Student: The target is a GAF domain-containing protein from Paenibacillus.

Target sequence: MKKIQELFDRLRTETGSDFVGIAVTDGSHRQGRWIGASGSQNDRYRHMVLKPGRGLAGTALLTARSVTGRAGSGPRASGSAECPLMLAEGLSSAAAVPIRHLGRMLGVLYVGMRQEHEYTSGSLTVLEARAETIGGQLRDGGFAGEPHRNHS

Starting binder: SERVKELLGTPVKTKKELDDVIFEGFLAIDSKKEYKKFIRKLVRKNGFPDPEYWVNFAFDTYEALPDN

Here is the predicted structure of the unmutated complex.
Amino acid sequence: MKKIQELFDRLRTETGSDFVGIAVTDGSHRQGRWIGASGSQNDRYRHMVLKPGRGLAGTALLTARSVTGRAGSGPRASGSAECPLMLAEGLSSAAAVPIRHLGRMLGVLYVGMRQEHEYTSGSLTVLEARAETIGGQLRDGGFAGEPHRNHS
Amino acid sequence: SERVKELLGTPVKTKKELDDVIFEGFLAIDSKKEYKKFIRKLVRKNGFPDPEYWVNFAFDTYEALPDN
């Protein structure tokens, strides 16, 4: 358990982020859960589910692509998707990056800042490389444990 | 309940503050029906548009509450 928290803490330091969260899909394949965070200001993420298409993390899960977002810039337009973690953690900017291992999506790496910040294509590339390493670590740690049974 | 009345009386001016009170309602209310009513009333009382958006937001964000 300490090893996974140390991973979150290192990710936050290395990325220069105010908040880092990791969500994994569980055996249902319809929902994910936040398995931990670094730099959190409250426990709300522990009560959250990750659904495809909901918020930045859900969009990353649905599309299998990295996405970025900024808080508080738009009107109260109907159909506007608020990012639950940005609201809960008071984040001004965030990025959600797919976590993969051996071509399989296991979850989402979520990073955020409590000040104005631009997640460039270059910074997303770095985060994507980190997410691939995280995928192996999660698989080895059993957090995304989904053993495949090969028939033949 | 008295907690729910207290929460409905909480001043809300921003989306973050609205979300804060919606979450406190999630902790205080153990009925799906009552939670929906709470969110709608909270959103309308504080002049936010689209109460159903916030109901859906909460139910897409947090763990399921029991039916009754």

Tutor: No binder here has been made or tested; all structures and binding effects are predictions.

Student: The first mutant has F59H, Y62L and E63D. Binder F59 and E63 make backbone hydrogen bonds to target K51 and H47, and Y62 rests against H47 and M48. Stronger, weaker or unchanged?

Tutor: Weaker, by prediction. The binder sits differently, and none of the new residues keeps a steady contact. This stretch probably helps position it. The starting design remains the current lead.

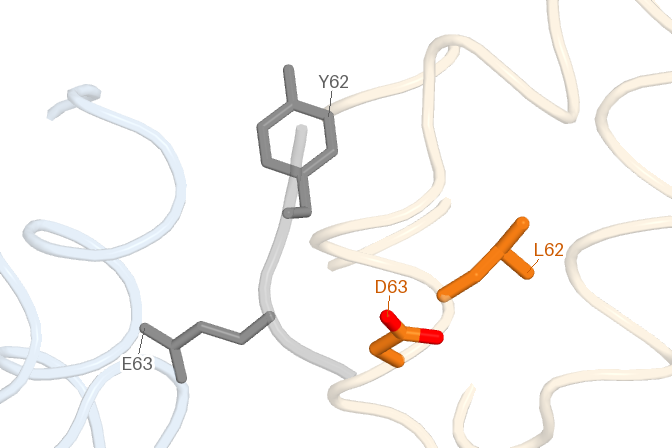
E63D and Y62L, with the old binder overlaid on the new pose; close-ups show old side chains gray, new ones orange and any nearby target residues blue. Each close-up shows one of several predicted models, with close polar atoms joined by dashes; a bond that most other predictions lack is treated as absent in the text.

Student: Do F23Y, F26D, F48L and F57G improve binding? In the target, F23 touches R44 and H47, F26 touches H47, F48 touches R76, and F57 covers E82, P84 and L87.

Tutor: No, predicted binding is far worse, with no reliable placement. Removing three aromatic rings plausibly strips away too much packing surface.

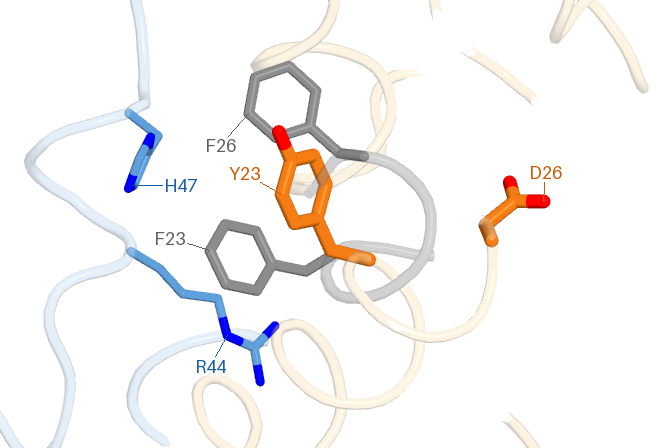
F23Y and F26D overlaid near target R44 and H47.

Student: Would F48Q, D50T, Y62F and E63L help or hurt? F48 meets target R76, D50 has no steady partner, and Y62 and E63 hold target H47.

Tutor: Hurt badly, the prediction says. No dependable complex emerges, so contacts cannot single out a cause.

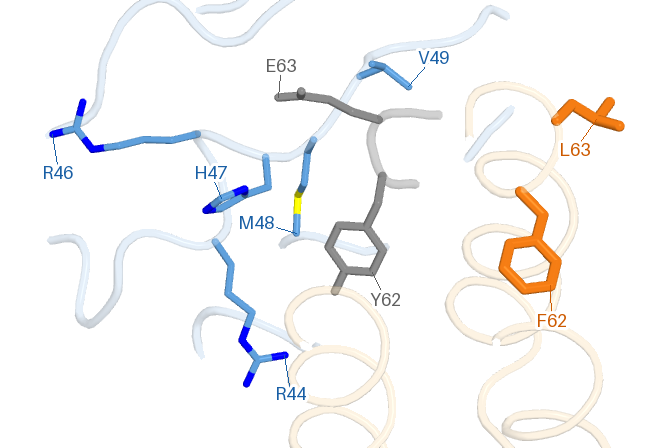
E63L and Y62F overlaid near target R46, H47 and M48.

Student: What follows from K13Y, V43A and E63K? K13 grazes target R76, V43 has no steady contact, and E63 bonds backbone to backbone with target H47.

Tutor: Improvement, as predicted. Y13's backbone hydrogen-bonds to R76, K63 keeps the H47 bond, and A43 stays off the interface. The new bond may help, though no edit is isolated. This mutant becomes the current lead.

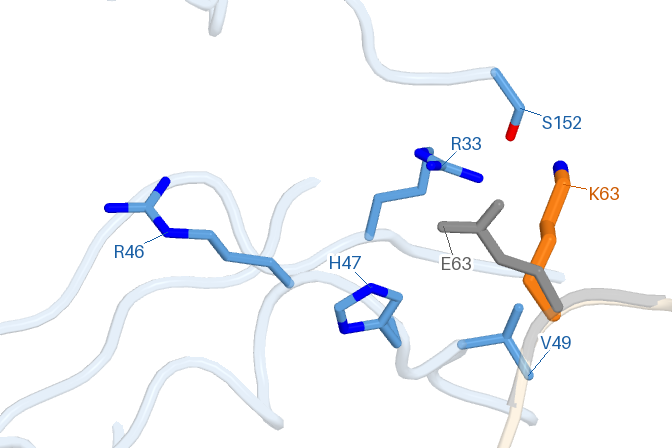
E63K near target R46, H47 and V49.

Student: Are F26H, Y35F, N56D and A64P likely to hurt? Only F26 has a steady contact, with target H47.

Tutor: No, they are expected to help. H26 gives up that contact and D56 brushes target R54, while binder D60 gains packing against target K51, and Y62 against R44. An extra acid may suit this basic patch, and proline may stiffen the binder's tail. All four edits join the current lead.

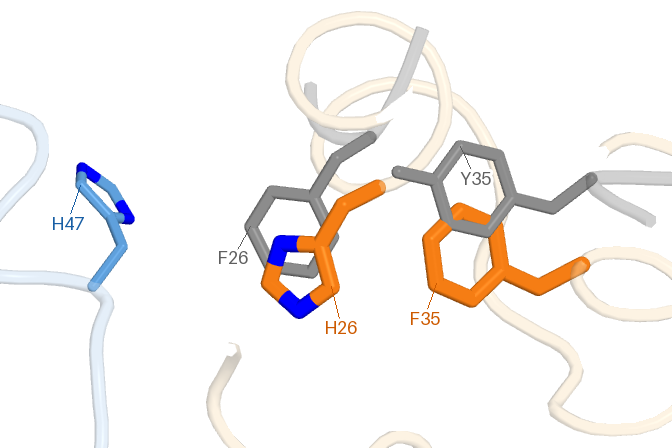
F26H and Y35F, with target H47.

Student: Is the binder improved by K16Y, D19Y and T61W? K16 bonds to target L87's backbone but sits near the like-charged R44. D19 salt-bridges R44 and touches L87. T61 meets target M48 and P84 and shares a backbone bond with V49.

Tutor: It appears not; predicted binding falls sharply. Both tyrosines reach L87, and W61 keeps the V49 bond while touching target R54, C83 and P84. But D19's salt bridge goes, as do the contacts of binder Y53 with target E82 and Y62 with R44. Added bulk apparently cannot repay those losses.

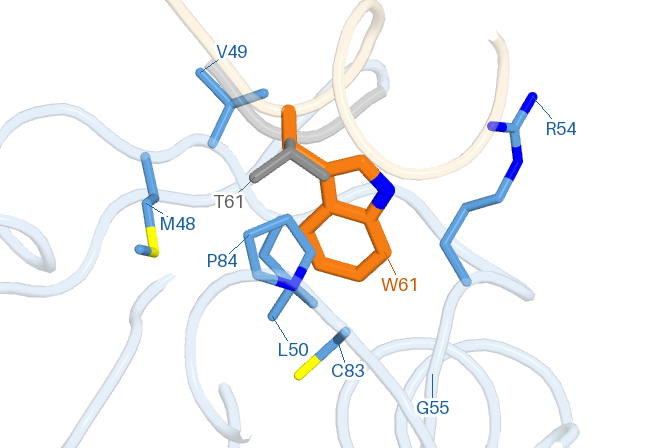
T61W near target M48, V49, R54 and P84.

Student: Stronger, weaker or unchanged with F23W, L27G and F57I? F23 lies against target R44 and H47, L27 skims H47, and F57 now spans R54, E82, P84 and L87.

Tutor: Much weaker in the prediction, with no settled position. Isoleucine may not replace the ring's broad face, and glycine could loosen the binder's helix.

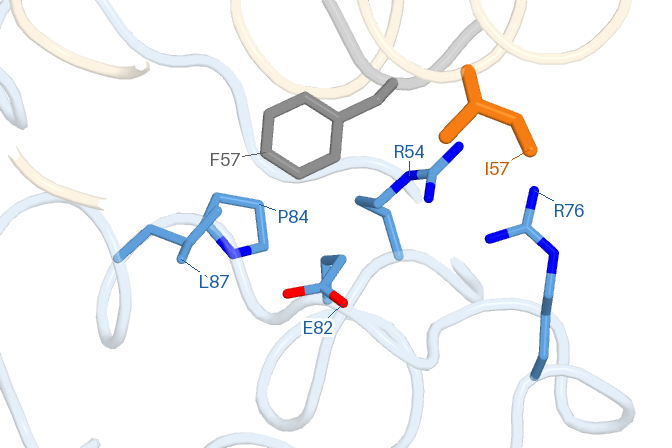
F57I overlaid near target R54, E82, P84 and L87.

Student: Do F23H, D60Y and K63Y improve binding? F23 touches target R44 and H47, and D60 salt-bridges K51 and R54. K63 now lies against H47 and bonds to the backbones of R46 and H47.

Tutor: No, computed binding drops steeply and the placement is uncertain. Tyrosine cannot balance two positive charges as aspartate does, which is one likely cost.

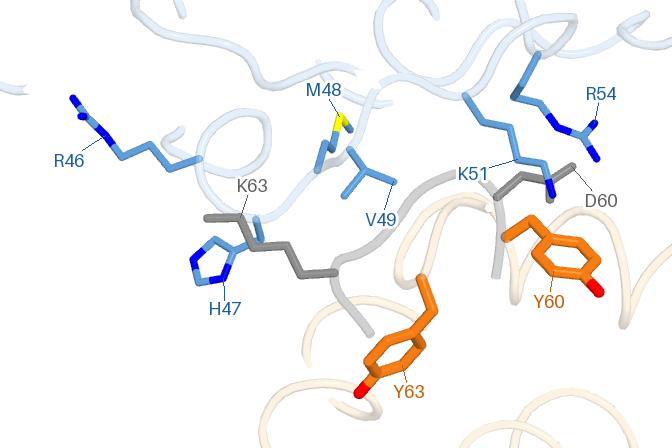
D60Y and K63Y overlaid near target H47, K51 and R54.

Student: Would L27I, D60E and Y62F help or hurt? L27 grazes target H47, D60 pairs with K51 and R54, and Y62 touches R44, H47 and M48.

Tutor: They are predicted to hurt greatly, leaving no trustworthy complex. Even conservative edits matter: glutamate's extra length or tyrosine's lost hydroxyl might spoil the fit.

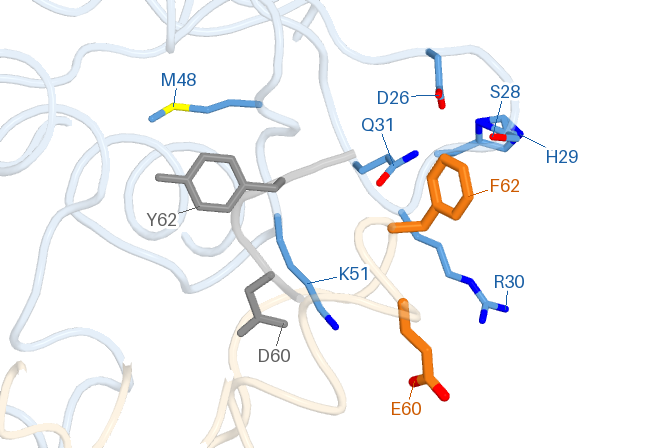
Y62F and D60E overlaid near target R30, M48 and K51.

Student: A verdict on K16L, Y53E, T61I and K63D? Their present target partners include L87 for K16, E82 for Y53, M48, V49 and P84 for T61, and R46 and H47 for K63.

Tutor: Decline, and a large predicted one, with no clear docking position. Y53E would put an acid beside target E82, so repulsion may contribute.

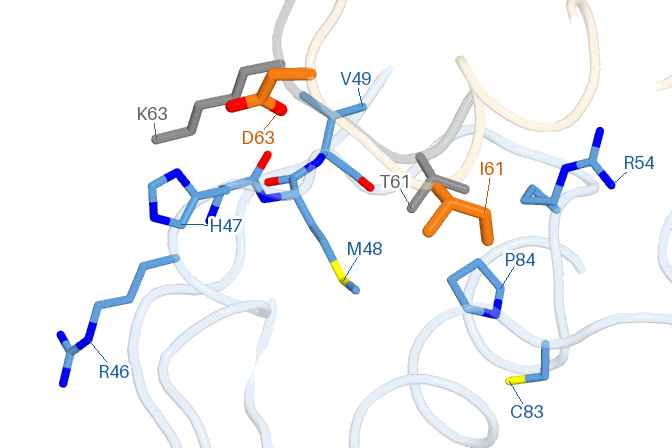
T61I and K63D overlaid near target H47, V49 and P84.

Student: Are F57V, D60F, Y62L and K63N likely to hurt? F57 covers target P84 and L87, D60 pairs with K51 and R54, and Y62 and K63 hold H47.

Tutor: Yes, severely, by prediction. No convincing arrangement remains, perhaps because two rings shrink just as the salt bridges lose their acid.

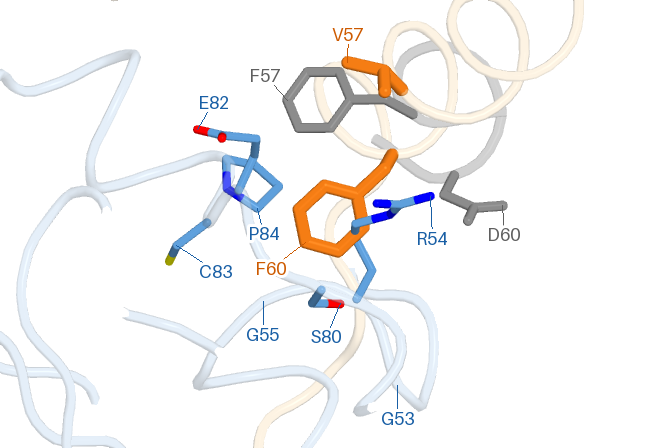
F57V and D60F overlaid near target R54, E82 and P84.

Student: Is the binder improved by D19Q, D20T and T61S? Both aspartates salt-bridge target R44, and T61 sits against M48 and P84.

Tutor: Apparently not; expected binding is far worse and the position unresolved. Neutral side chains leave R44 without either acidic partner, and serine lacks threonine's methyl for packing. Either could matter.

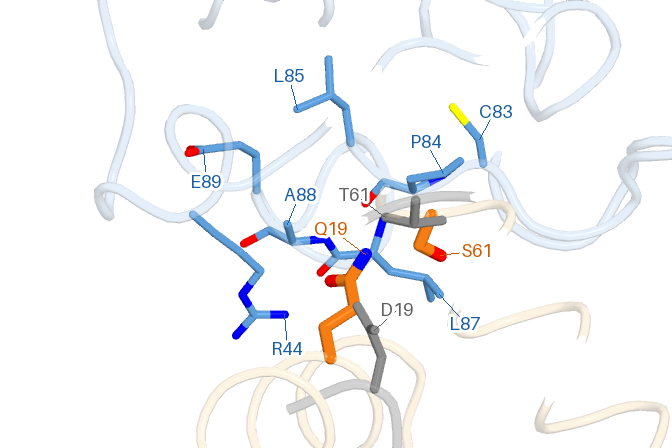
T61S and D19Q overlaid near target R44, P84 and L87.

Student: Stronger, weaker or unchanged with V55I, T61V and K63P? V55 has no steady partner, T61 meets target M48, V49 and P84, and K63 bonds to R46 and H47.

Tutor: Predicted weaker. I55 stays off the interface and V61 preserves threonine's contacts, but P63 loses both hydrogen bonds and only touches V49. Proline has no backbone NH to donate, making it the likeliest cause.

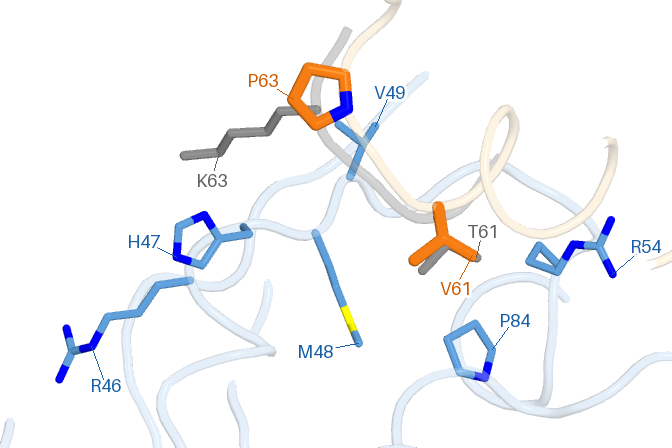
T61V and K63P near target R46, H47, V49 and P84.

Student: Do F57N, Y62D and K63H improve binding? F57 covers target P84 and L87, Y62 touches R44, H47 and M48, and K63 bonds to R46 and H47.

Tutor: No, modelled binding is much worse, without a credible placement. Small polar groups probably cover proline, leucine and methionine poorly.

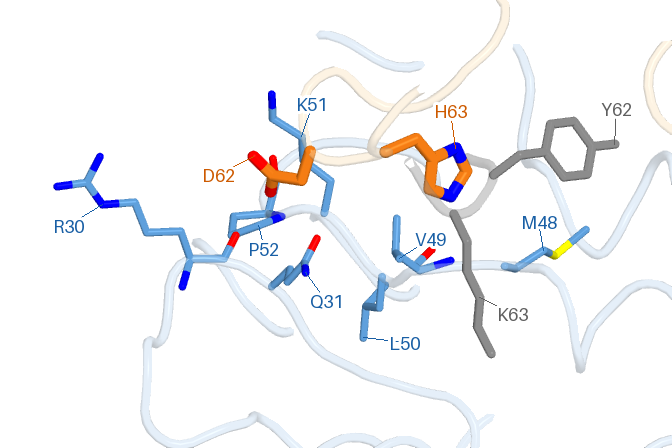
K63H and Y62D overlaid near target M48, V49 and K51.

Student: Would F57V, K63I and P64S help or hurt? F57 and K63 have those same target contacts, and P64 has no steady one.

Tutor: Hurt, heavily, in the prediction, and the docking is doubtful. Losing F57's ring is again a suspect, though it never changes alone.

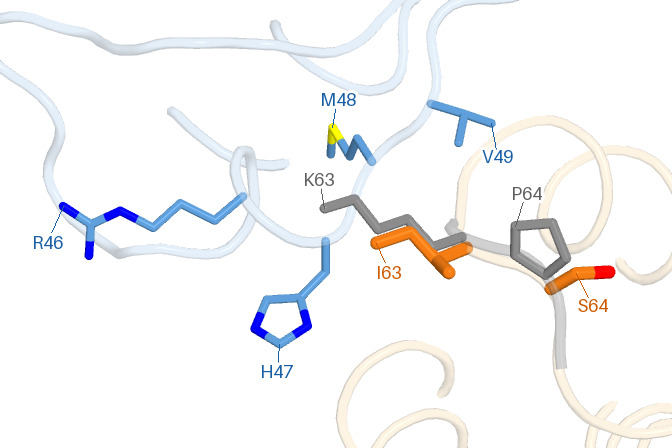
K63I and P64S near target R46, H47 and V49.

Student: A verdict on D30N, I39V and K41E? None of these binder residues steadily touches the target.

Tutor: Improvement, by prediction. The new residues make no steady contacts either, so the interface does not explain it. This mutant becomes the current lead.

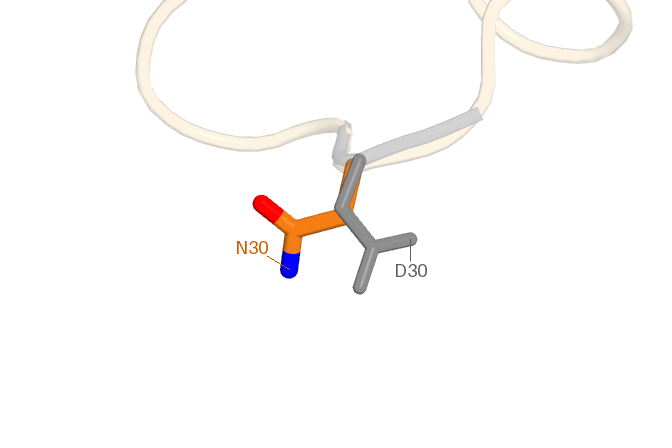
D30N, with no target residue close enough to draw.

Student: Are D20N, F23I, L27M and K63R likely to hurt? D20 pairs with target R44, F23 touches R44 and H47, L27 skims H47, and K63 contacts R46, H47 and V49.

Tutor: Yes, the predicted loss is large and the placement unreliable. R44 loses both an acid and an aromatic neighbor, which may be the reason.

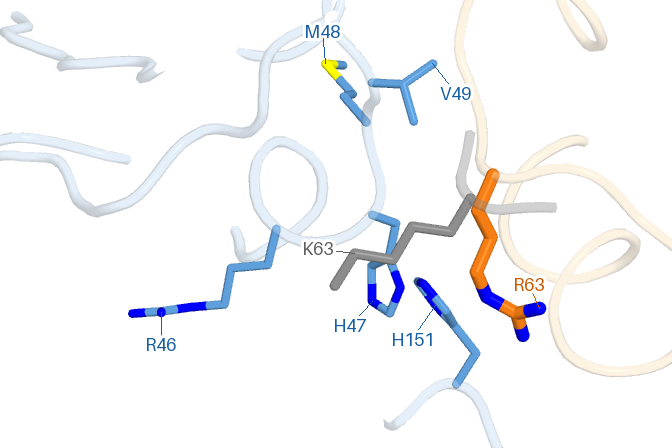
K63R near target R46, H47 and V49.

Student: Is the binder improved by V12A, E34K and F59L? None has a steady target contact in the current lead.

Tutor: It appears not; predicted binding worsens. L59 just brushes target K51, while binder K16, W54 and F57 lose contacts with target L87, E82 and R54, respectively. The edits may shift the binder's own packing.

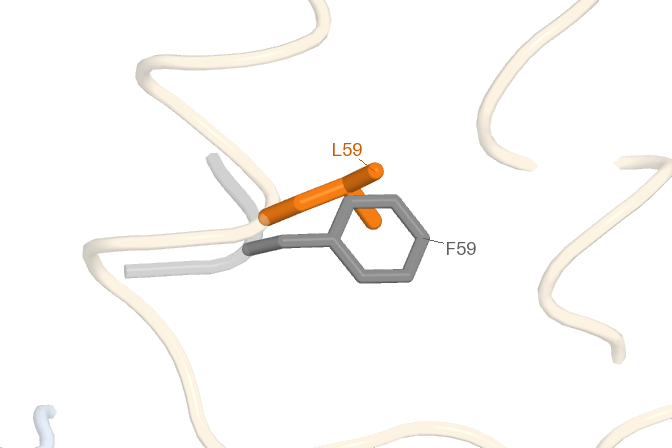
F59L, with no target residue close enough to draw.

Student: Which design is best overall?

Tutor: The current lead, carrying K13Y, F26H, D30N, Y35F, I39V, K41E, V43A, N56D, E63K and A64P. It is predicted to bind far better than the start, with a confidently modelled interface.

Final binder: SERVKELLGTPVYTKKELDDVIFEGHLAINSKKEFKKFVRELARKNGFPDPEYWVDFAFDTYKPLPDN

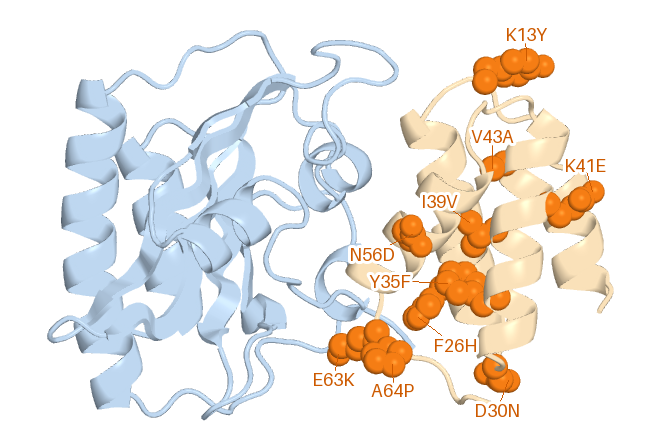
The final complex, target pale blue and binder pale orange, with side chains that differ from the start as orange spheres.

Student: What does this target want from a binder?

Tutor: The predictions favor aspartates at binder positions 19 and 20 for target R44, and at 60 for K51 and R54, with K15 pairing with target E82. They favor aromatic packing: F23 on target R44 and H47, Y62 on those and M48, F57 across R54, E82, P84 and L87, and Y53 and W54 on E82. A compact T61 and a lysine at 63 supply backbone bonds to target V49 and H47.

They disfavor neutralizing those acids, replacing the rings at 23, 57 or 62, and putting bulk at 61 or proline at 63. Since the edits always come in groups, each preference is an inference.